# Mutating a nanobody against a Clostridium DUF3006 protein

A lone tryptophan, next to last in the chain, marked one edge of the binding site on the target, a DUF3006 domain-containing protein from Clostridium. From there the site ran along a helix and onto strands bearing both aliphatic and acidic side chains.

Target sequence: MSLKISHTNIRSKEYKMKKIIVDRIEGHFIVCEDEKENILELKKDDVIGDVKEGDVLVKGKDGKFCLDKALTEKRKKEIEDLMKGMWE

Starting nanobody: QVQLQESGGGLVQAGGSLRLSCTTSGFSIHRYLLSWFRQAPGEEREFVGAISGVFGITDYADSVKGRFTISRDNAKNTFYLQMNSLKTEDTAVYYCAAFRLPWDLAADSYDYWGQGTQVTVSS

In silico complex, binder last:
Amino acid sequence: MSLKISHTNIRSKEYKMKKIIVDRIEGHFIVCEDEKENILELKKDDVIGDVKEGDVLVKGKDGKFCLDKALTEKRKKEIEDLMKGMWE
Amino acid sequence: QVQLQESGGGLVQAGGSLRLSCTTSGFSIHRYLLSWFRQAPGEEREFVGAISGVFGITDYADSVKGRFTISRDNAKNTFYLQMNSLKTEDTAVYYCAAFRLPWDLAADSYDYWGQGTQVTVSS
């Protein structure tokens, strides 16, 4: 395995990846929202693979958005934990 | 301005069904945990159930599991409480509430509440 060597690599400081969350699917469009509540309307060609409500998408090198399964599952777990805490 | 408004309350006989709606404005419900609570006179407010705006994750109080179902319609900014097999102990004022889901791990959260709708179950 070859790995570019970096003591404090730019990756640890690049948590700033643009994330969007799928709000809904409307015909040929995937309606998404960013953290500032801006609405993004993507065509299905702008997205790699099938996505559904709540999926977290990140922009890849080709300019297309793709599902980030790790972030999506982390967000699901965070929501489940919040729900457990609300009625105790 | 964020607002929640319940509707659909009323008088129903035991064993019957009723569907409550909570219409929201001023926000997109996918960003929120959407909850139903109830309060009978002289009692503390009691959690009934919740659904996450994204993923549709649900949780219910044991007293209503199997009888109540929460659902949402994100396009209408509305979520619902379907109450089946109603019992006299379900009599209460029912409130909807919304709690903002954090965008990142450290985001702050808010509580918004509706005004309440009366559900009365007669024997």

All structures were computed, and each reported effect rests on a model's assessment of the interface, not on measurement. Each step mutated the parent sequence, meaning the best binder so far.

## Step 1: F55D+W103M

Binder F55, in CDR2, lay against target G54, T72, R75, K76 and I79. Binder W103, in CDR3, covered target K19, I20, I21, D34 and E35. The pair was annotated as a probable loss in predicted binding, and was dropped. No reliable complex emerged. Removing two aromatic rings plausibly cost packing, but their shares could not be separated.

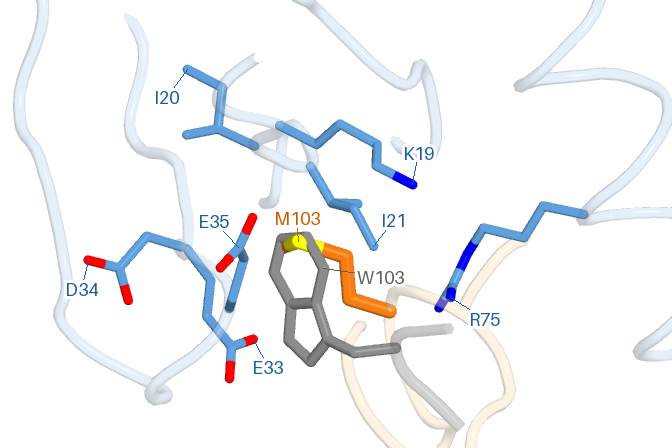
W103M near target K19, I21, D34 and E35, with the old side chain gray, the new one orange and target residues blue. In every panel, a dashed line is a polar contact in that particular model; the description keeps to bonds found in a majority of the models.

## Step 2: F55D+R100H+L101F

Binder F55 and CDR3 residue L101 both touched target I79, while binder R100 grazed target E37. Predicted affinity for this set was classed as severely compromised, and the parent sequence stayed. The model could not place the variant with confidence. A carboxylate against the helix's nonpolar surface was one possible cause.

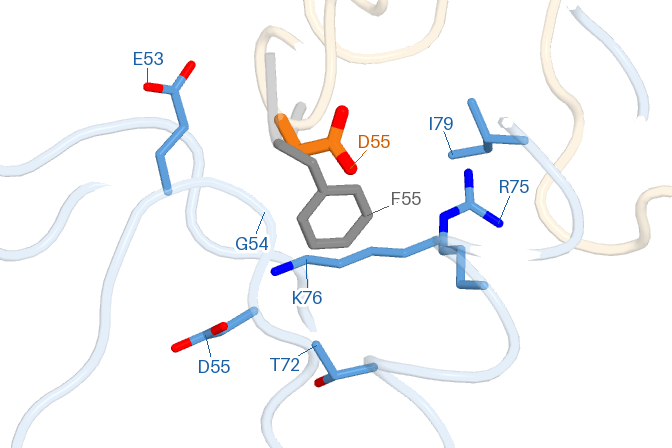
F55D beside target G54, T72, R75, K76 and I79.

## Step 3: S28K

S28, in CDR1, only brushed target D23 and E33. With the binder carrying S28K, affinity was predicted to rise, and the variant became the parent sequence. The lysine held no persistent contact, so direct interactions did not explain the gain. Longer-range attraction to this acidic patch may have contributed.

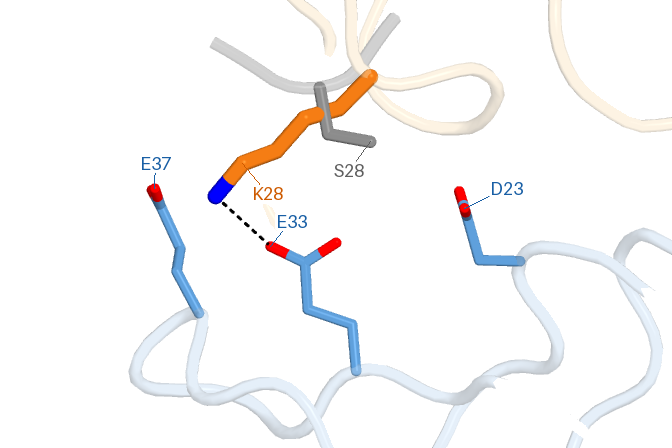
S28K near target D23, E33 and E37.

## Step 4: I29L+I57P

I29, in CDR1, had no stable partner, whereas I57, in CDR2, rested on target K76, I79, E80 and M83. When I29L+I57P was introduced, modelled binding weakened sharply, and neither mutation was kept. The pose was uncertain. Proline restricts the backbone and lacks an amide hydrogen, so it may have distorted CDR2.

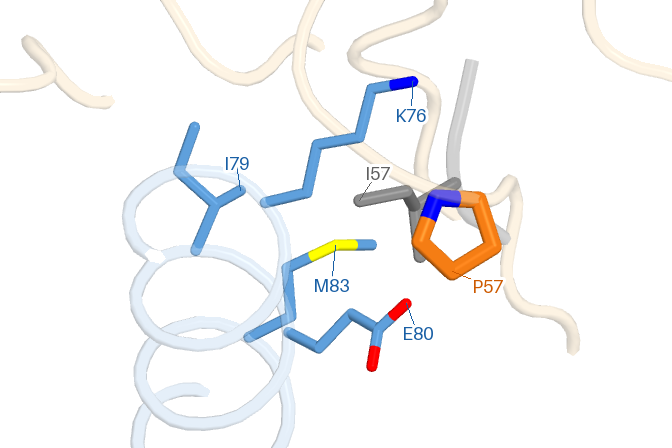
I57P beside target K76, I79, E80 and M83.

## Step 5: R31N+A50Y+F99V

R31, in CDR1, formed a salt bridge with target E33 and touched E37. Binder A50 and F99 met target W87, with F99 also reaching M86. According to the model, the combination likely diminished binding greatly, and it was discarded. Without a dependable structure, lost charge pairing and disturbed packing around the tryptophan both remained possible explanations.

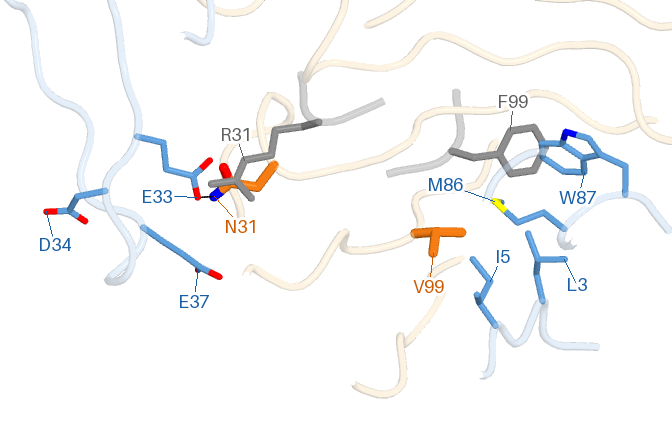
R31N+F99V with target E33, E37, M86 and W87.

## Step 6: R100K+L101D

In CDR3, R100 formed a salt bridge with target E37, and L101 leaned on target I79. Where R100K+L101D was made, predicted affinity slipped, so the parent sequence stood. Neither new residue engaged the target steadily, and binder W103 traded target E35 for R75. Lysine kept the charge but perhaps lacked the reach, while aspartate seemed poorly suited to an isoleucine neighbour.

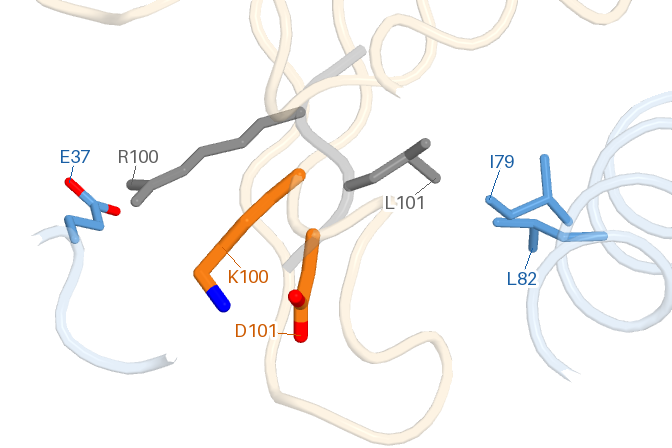
R100K+L101D with target E37, I79 and L82.

## Step 7: S52R+F55L+R100H

In CDR2, S52 skimmed target I79 and M83, and F55 spanned target G54 and the helix. Binder R100 paired with target E37. The prediction marked this as probably a much worse binder, and it was set aside. No trustworthy pose resulted. Crowding by arginine, loss of the phenyl ring or a broken salt bridge could each have mattered.

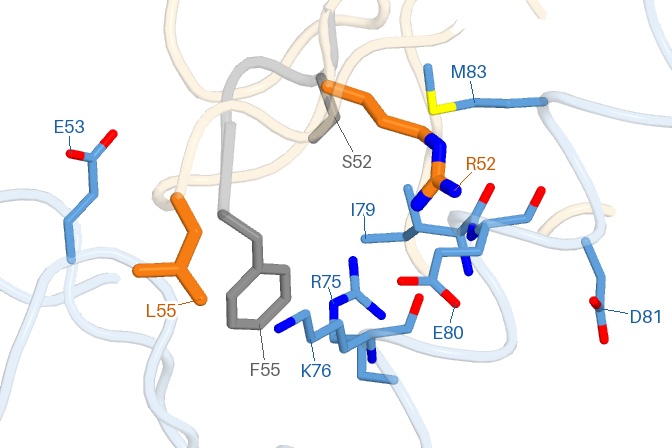
S52R+F55L, laid onto the parent sequence's pose, near target R75, K76, I79 and M83.

## Step 8: G53I+F99L+L105G

G53, in CDR2, scarcely met target E53. In CDR3, F99 contacted target M86 and W87, and L105 contacted target R75 and E78. Predicted affinity was classed as essentially unaltered, and the set was not adopted. Of the new residues, only L99 held a contact, with target M86. Binder K28 and I29 gained contacts on the target strands, perhaps offsetting losses along the helix.

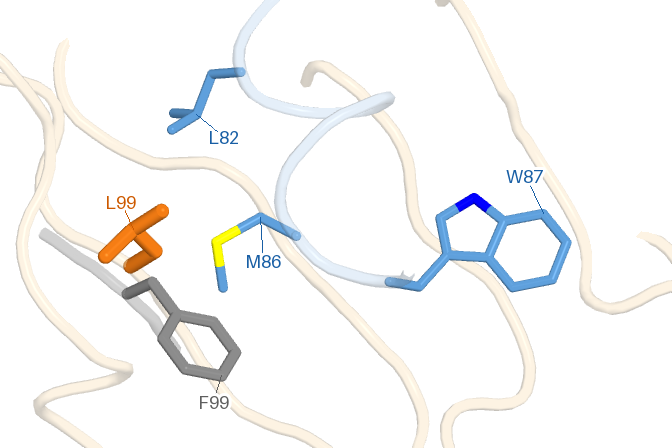
F99L beside target L82, M86 and W87.

## Step 9: L33N+I51M

L33, in CDR1, sat against target M83 and M86, while I51, in CDR2, hardly reached M83. With both mutations in the binder, affinity was expected to fall steeply, and they were rejected. The model settled on no convincing arrangement. A polar amide facing two methionines was a plausible cause, though L33N was not tested alone.

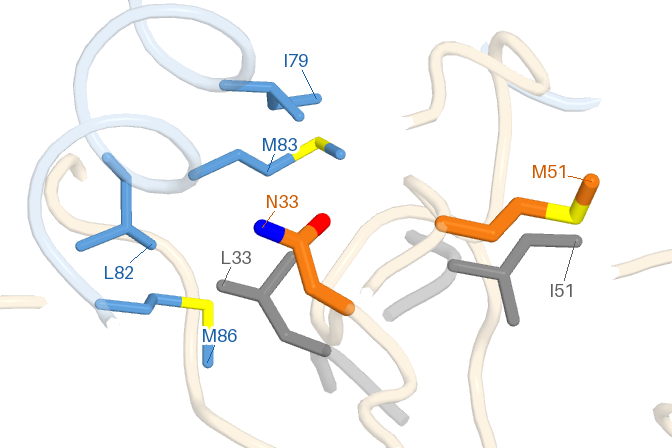
L33N+I51M near target I79, L82, M83 and M86.

## Step 10: L33V+A107D

Binder L33 again started against target M83 and M86, and A107, in CDR3, had no regular contact. Once L33V+A107D was introduced, predicted binding improved greatly, giving a new parent sequence.

V33 kept both methionines and added target W87, while the backbones of binder I29 and H30 gained hydrogen bonds to target D23. Binder H30 lost its side-chain bond to D23, and D107 found no steady partner. A shorter hydrophobic residue may have let CDR1 settle closer, but an indirect effect of A107D could not be excluded.

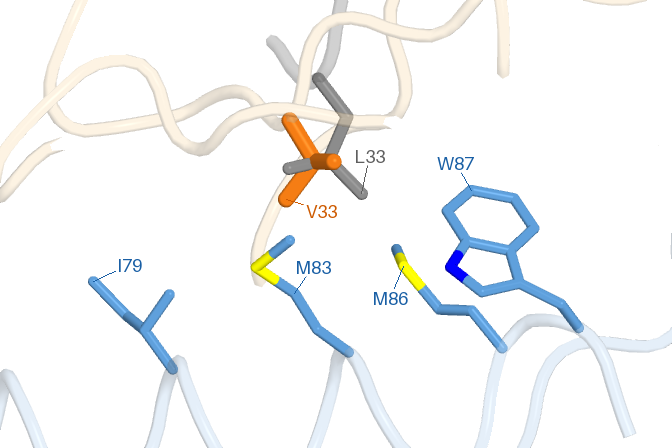
L33V with target I79, M83, M86 and W87.

## Step 11: Y32L+V33I+T58L

In CDR1, Y32 made no lasting contact and V33 touched target M83, M86 and W87. T58, in CDR2, grazed target M83. By the model's account, the trio likely enhanced binding, and it was carried into the parent sequence.

I33 retained the same partners, while L32 and L58 had none. Binder K28 added target D23 and I39, and binder S35 reached W87, although binder P102 lost target R75 and L82. Isoleucine possibly filled the hydrophobic patch more fully, but no mutation could be credited individually.

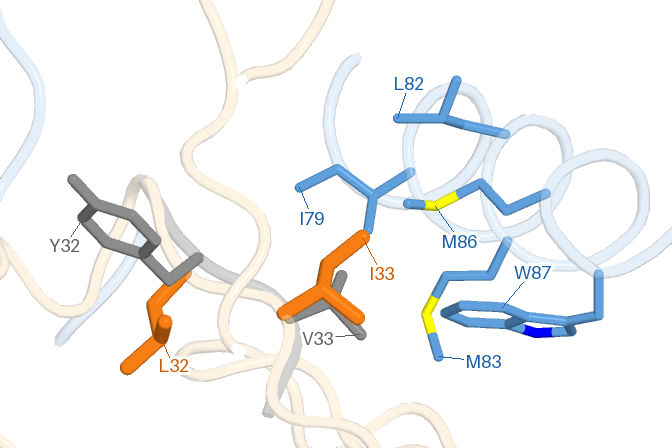
Y32L+V33I near target M83, M86 and W87.

## Step 12: A50I+I57Y+D59F

In CDR2, A50 touched target W87, D59 hydrogen-bonded to it, and I57 lay on target I79, E80 and M83. Where these mutations were made, computed affinity declined, and they went no further. I50 and F59 both reached target M83 and W87, but Y57 lost I79, and binder I33, S35 and F37 all lost W87. The added bulk may have pushed the tryptophan out of its seat.

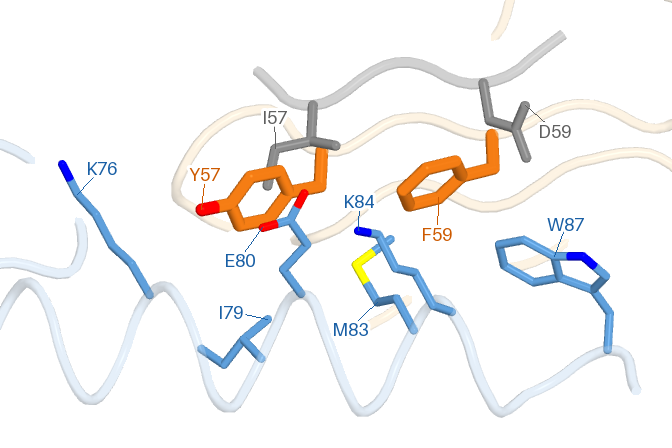
I57Y+D59F with target I79, E80, M83, K84 and W87.

## Step 13: F55Y+D59W+W103M

Binder F55 bridged target G54 and the helix, binder D59 bonded to target W87, and binder W103 covered target K19, I21, D34 and E35. The variant was noted as probably a far weaker binder in the prediction, and was not retained. Y55 hydrogen-bonded to the G54 backbone and W59 lay on target K84 and W87, but M103 made only glancing contact. The new interactions apparently could not repay the lost indole packing and D59 hydrogen bond.

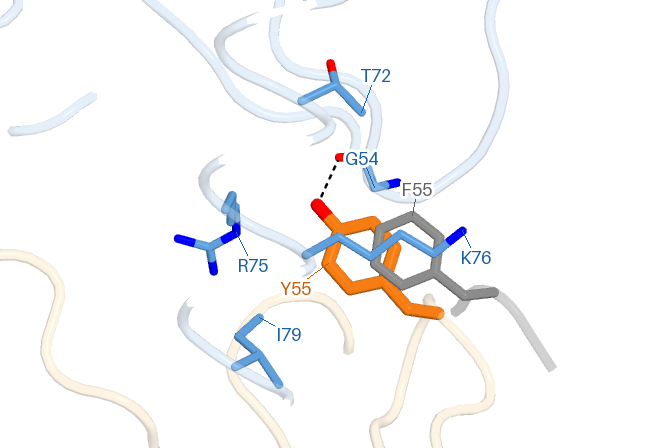
F55Y beside target G54, T72, R75, K76 and I79.

## Step 14: F99I

F99, in CDR3, rested against target M86 and W87. Modelled affinity for F99I was classed as about unchanged, and the parent sequence kept phenylalanine. Isoleucine reached the same partners, suggesting that a sizeable nonpolar side chain sufficed here without being aromatic.

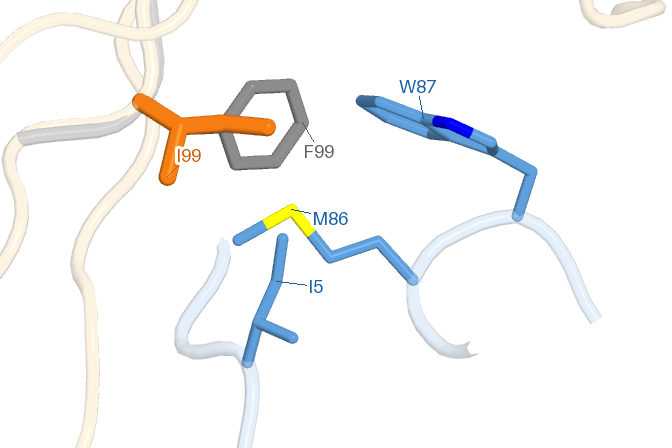
F99I near target I5, M86 and W87, with the old binder laid onto the new pose.

## Step 15: R31F

R31, in CDR1, held a salt bridge to target E33. With the binder carrying R31F, expected affinity fell sharply, so arginine stayed. The ring lay against target I21, D23 and E33, but binder K28 lost D23 and E33, and binder I29 lost its backbone bond to D23. Although binder R100 picked up E33, nonpolar packing seemed a poor substitute for positive charge at this acidic spot.

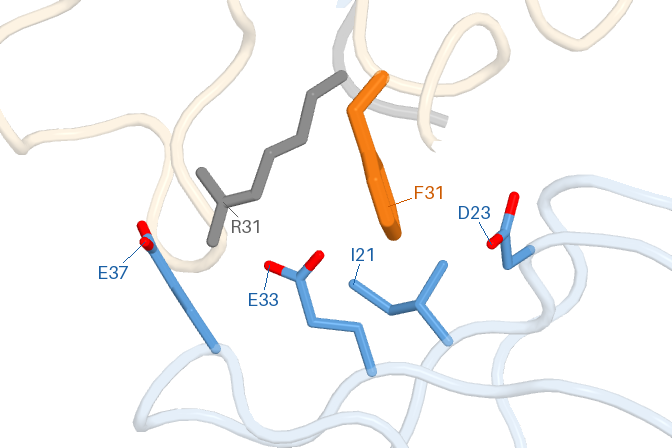
R31F with target I21, D23, E33 and E37.

## Step 16: F55Q

Binder F55 contacted target G54, T72, K76 and I79. When F55Q was introduced, predicted binding weakened greatly, and the mutation was dropped. Glutamine kept only K76 and I79, and binder I29 lost target R24 and E53. The phenyl ring probably fitted the space between strand and helix closely. Aspartate, leucine and tyrosine here had also fared poorly, though always alongside other mutations.

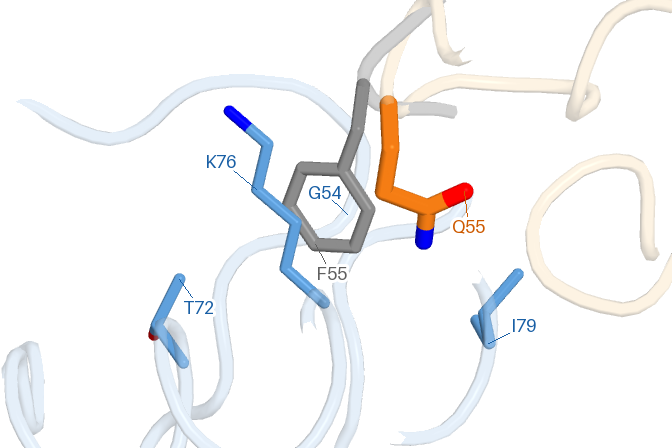
F55Q beside target G54, T72, K76 and I79.

## Step 17: H30S

H30, in CDR1, nestled against target I21, D23 and E33, hydrogen-bonding to E33 and making backbone bonds with D23 and R75. The model indicated that H30S likely diminished binding severely, and histidine was retained. Serine still bonded to D23 and E33 but lost the E33 packing and the R75 bond. Hydrogen bonding alone therefore seemed insufficient without the ring's bulk.

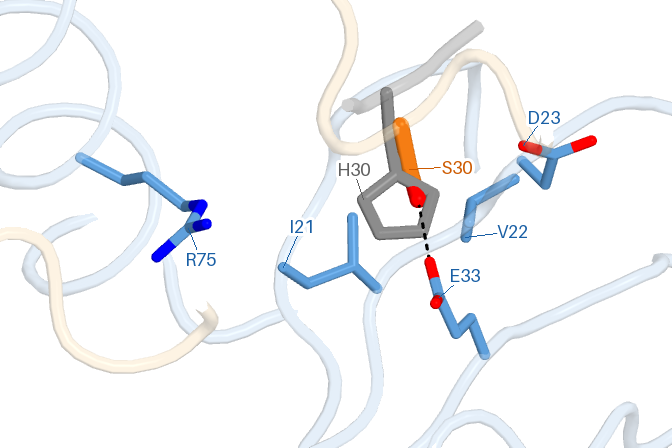
H30S with target I21, D23, E33 and R75.

## Step 18: I29V+R31N+D59E

Binder I29 touched target D23, R24 and E53, binder R31 paired with target E33, and binder D59 bonded to target W87. Where this set was made, modelled affinity dropped, leaving the parent sequence in place. V29 kept only its backbone bond to D23, N31 merely skimmed E33 and R75, and E59 exchanged W87 for target M83 and K84. Losses at both ends of the site probably added up.

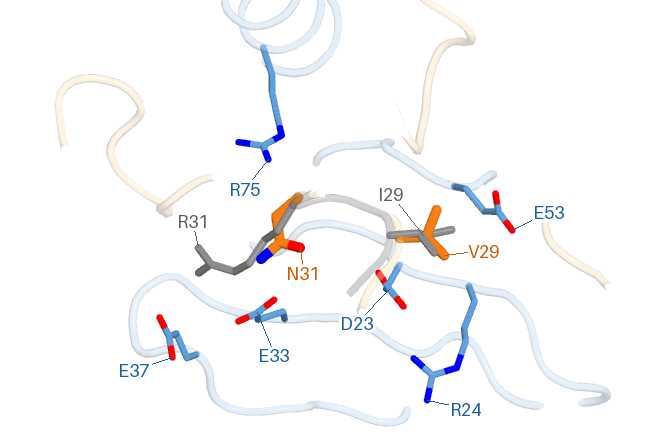
I29V+R31N near target D23, R24, E33 and E53.

## Step 19: I57L

I57, in CDR2, lay along target I79, E80 and M83. I57L was annotated as probably neutral for predicted binding, and was not taken forward. Leucine preserved those contacts and added target K76, suggesting that this helix face accepted either aliphatic shape.

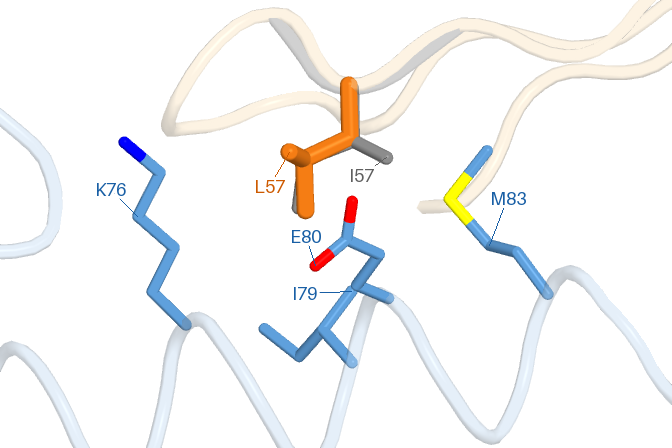
I57L beside target K76, I79, E80 and M83.

## The resulting design

The best design came from step 11 and differed from the start by S28K+Y32L+L33I+T58L+A107D. Its interface was modelled with confidence, and its predicted binding was far better than the starting nanobody's.

Final sequence: QVQLQESGGGLVQAGGSLRLSCTTSGFKIHRLILSWFRQAPGEEREFVGAISGVFGILDYADSVKGRFTISRDNAKNTFYLQMNSLKTEDTAVYYCAAFRLPWDLADDSYDYWGQGTQVTVSS

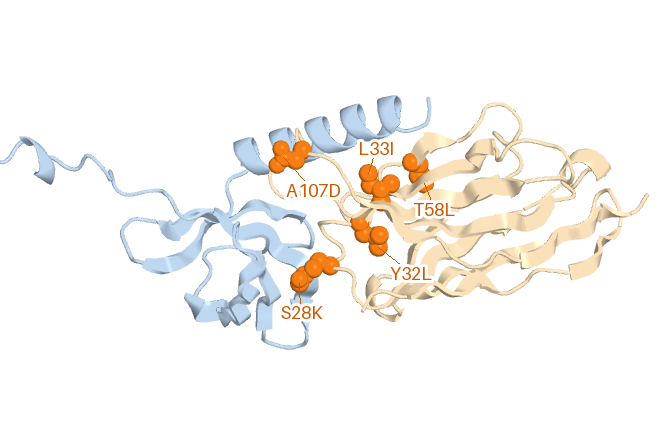
The whole final complex, with the target pale blue, the binder pale orange and side chains that differ from the start as orange spheres.

## What this target wants

Around target M83, M86 and W87, the predictions favored a branched nonpolar residue at binder position 33, with valine or isoleucine present in the best combinations. Phenylalanine and isoleucine served about equally at 99. Small A50 and hydrogen-bonding D59 were preferred over combinations that enlarged them.

Along the target helix near I79, they favored phenylalanine at binder position 55 and isoleucine or leucine at 57. Near acidic target D23 and E33, they favored a CDR1 with lysine at 28, histidine at 30 and arginine at 31. Support for keeping binder R100, L101 and W103 came only from combined mutations.

The clearest predicted liabilities were glutamine at binder position 55, serine at 30 and phenylalanine at 31. With less certainty, the predictions also argued against a polar residue at 33, proline at 57, aspartate at 101 and extra bulk around target W87.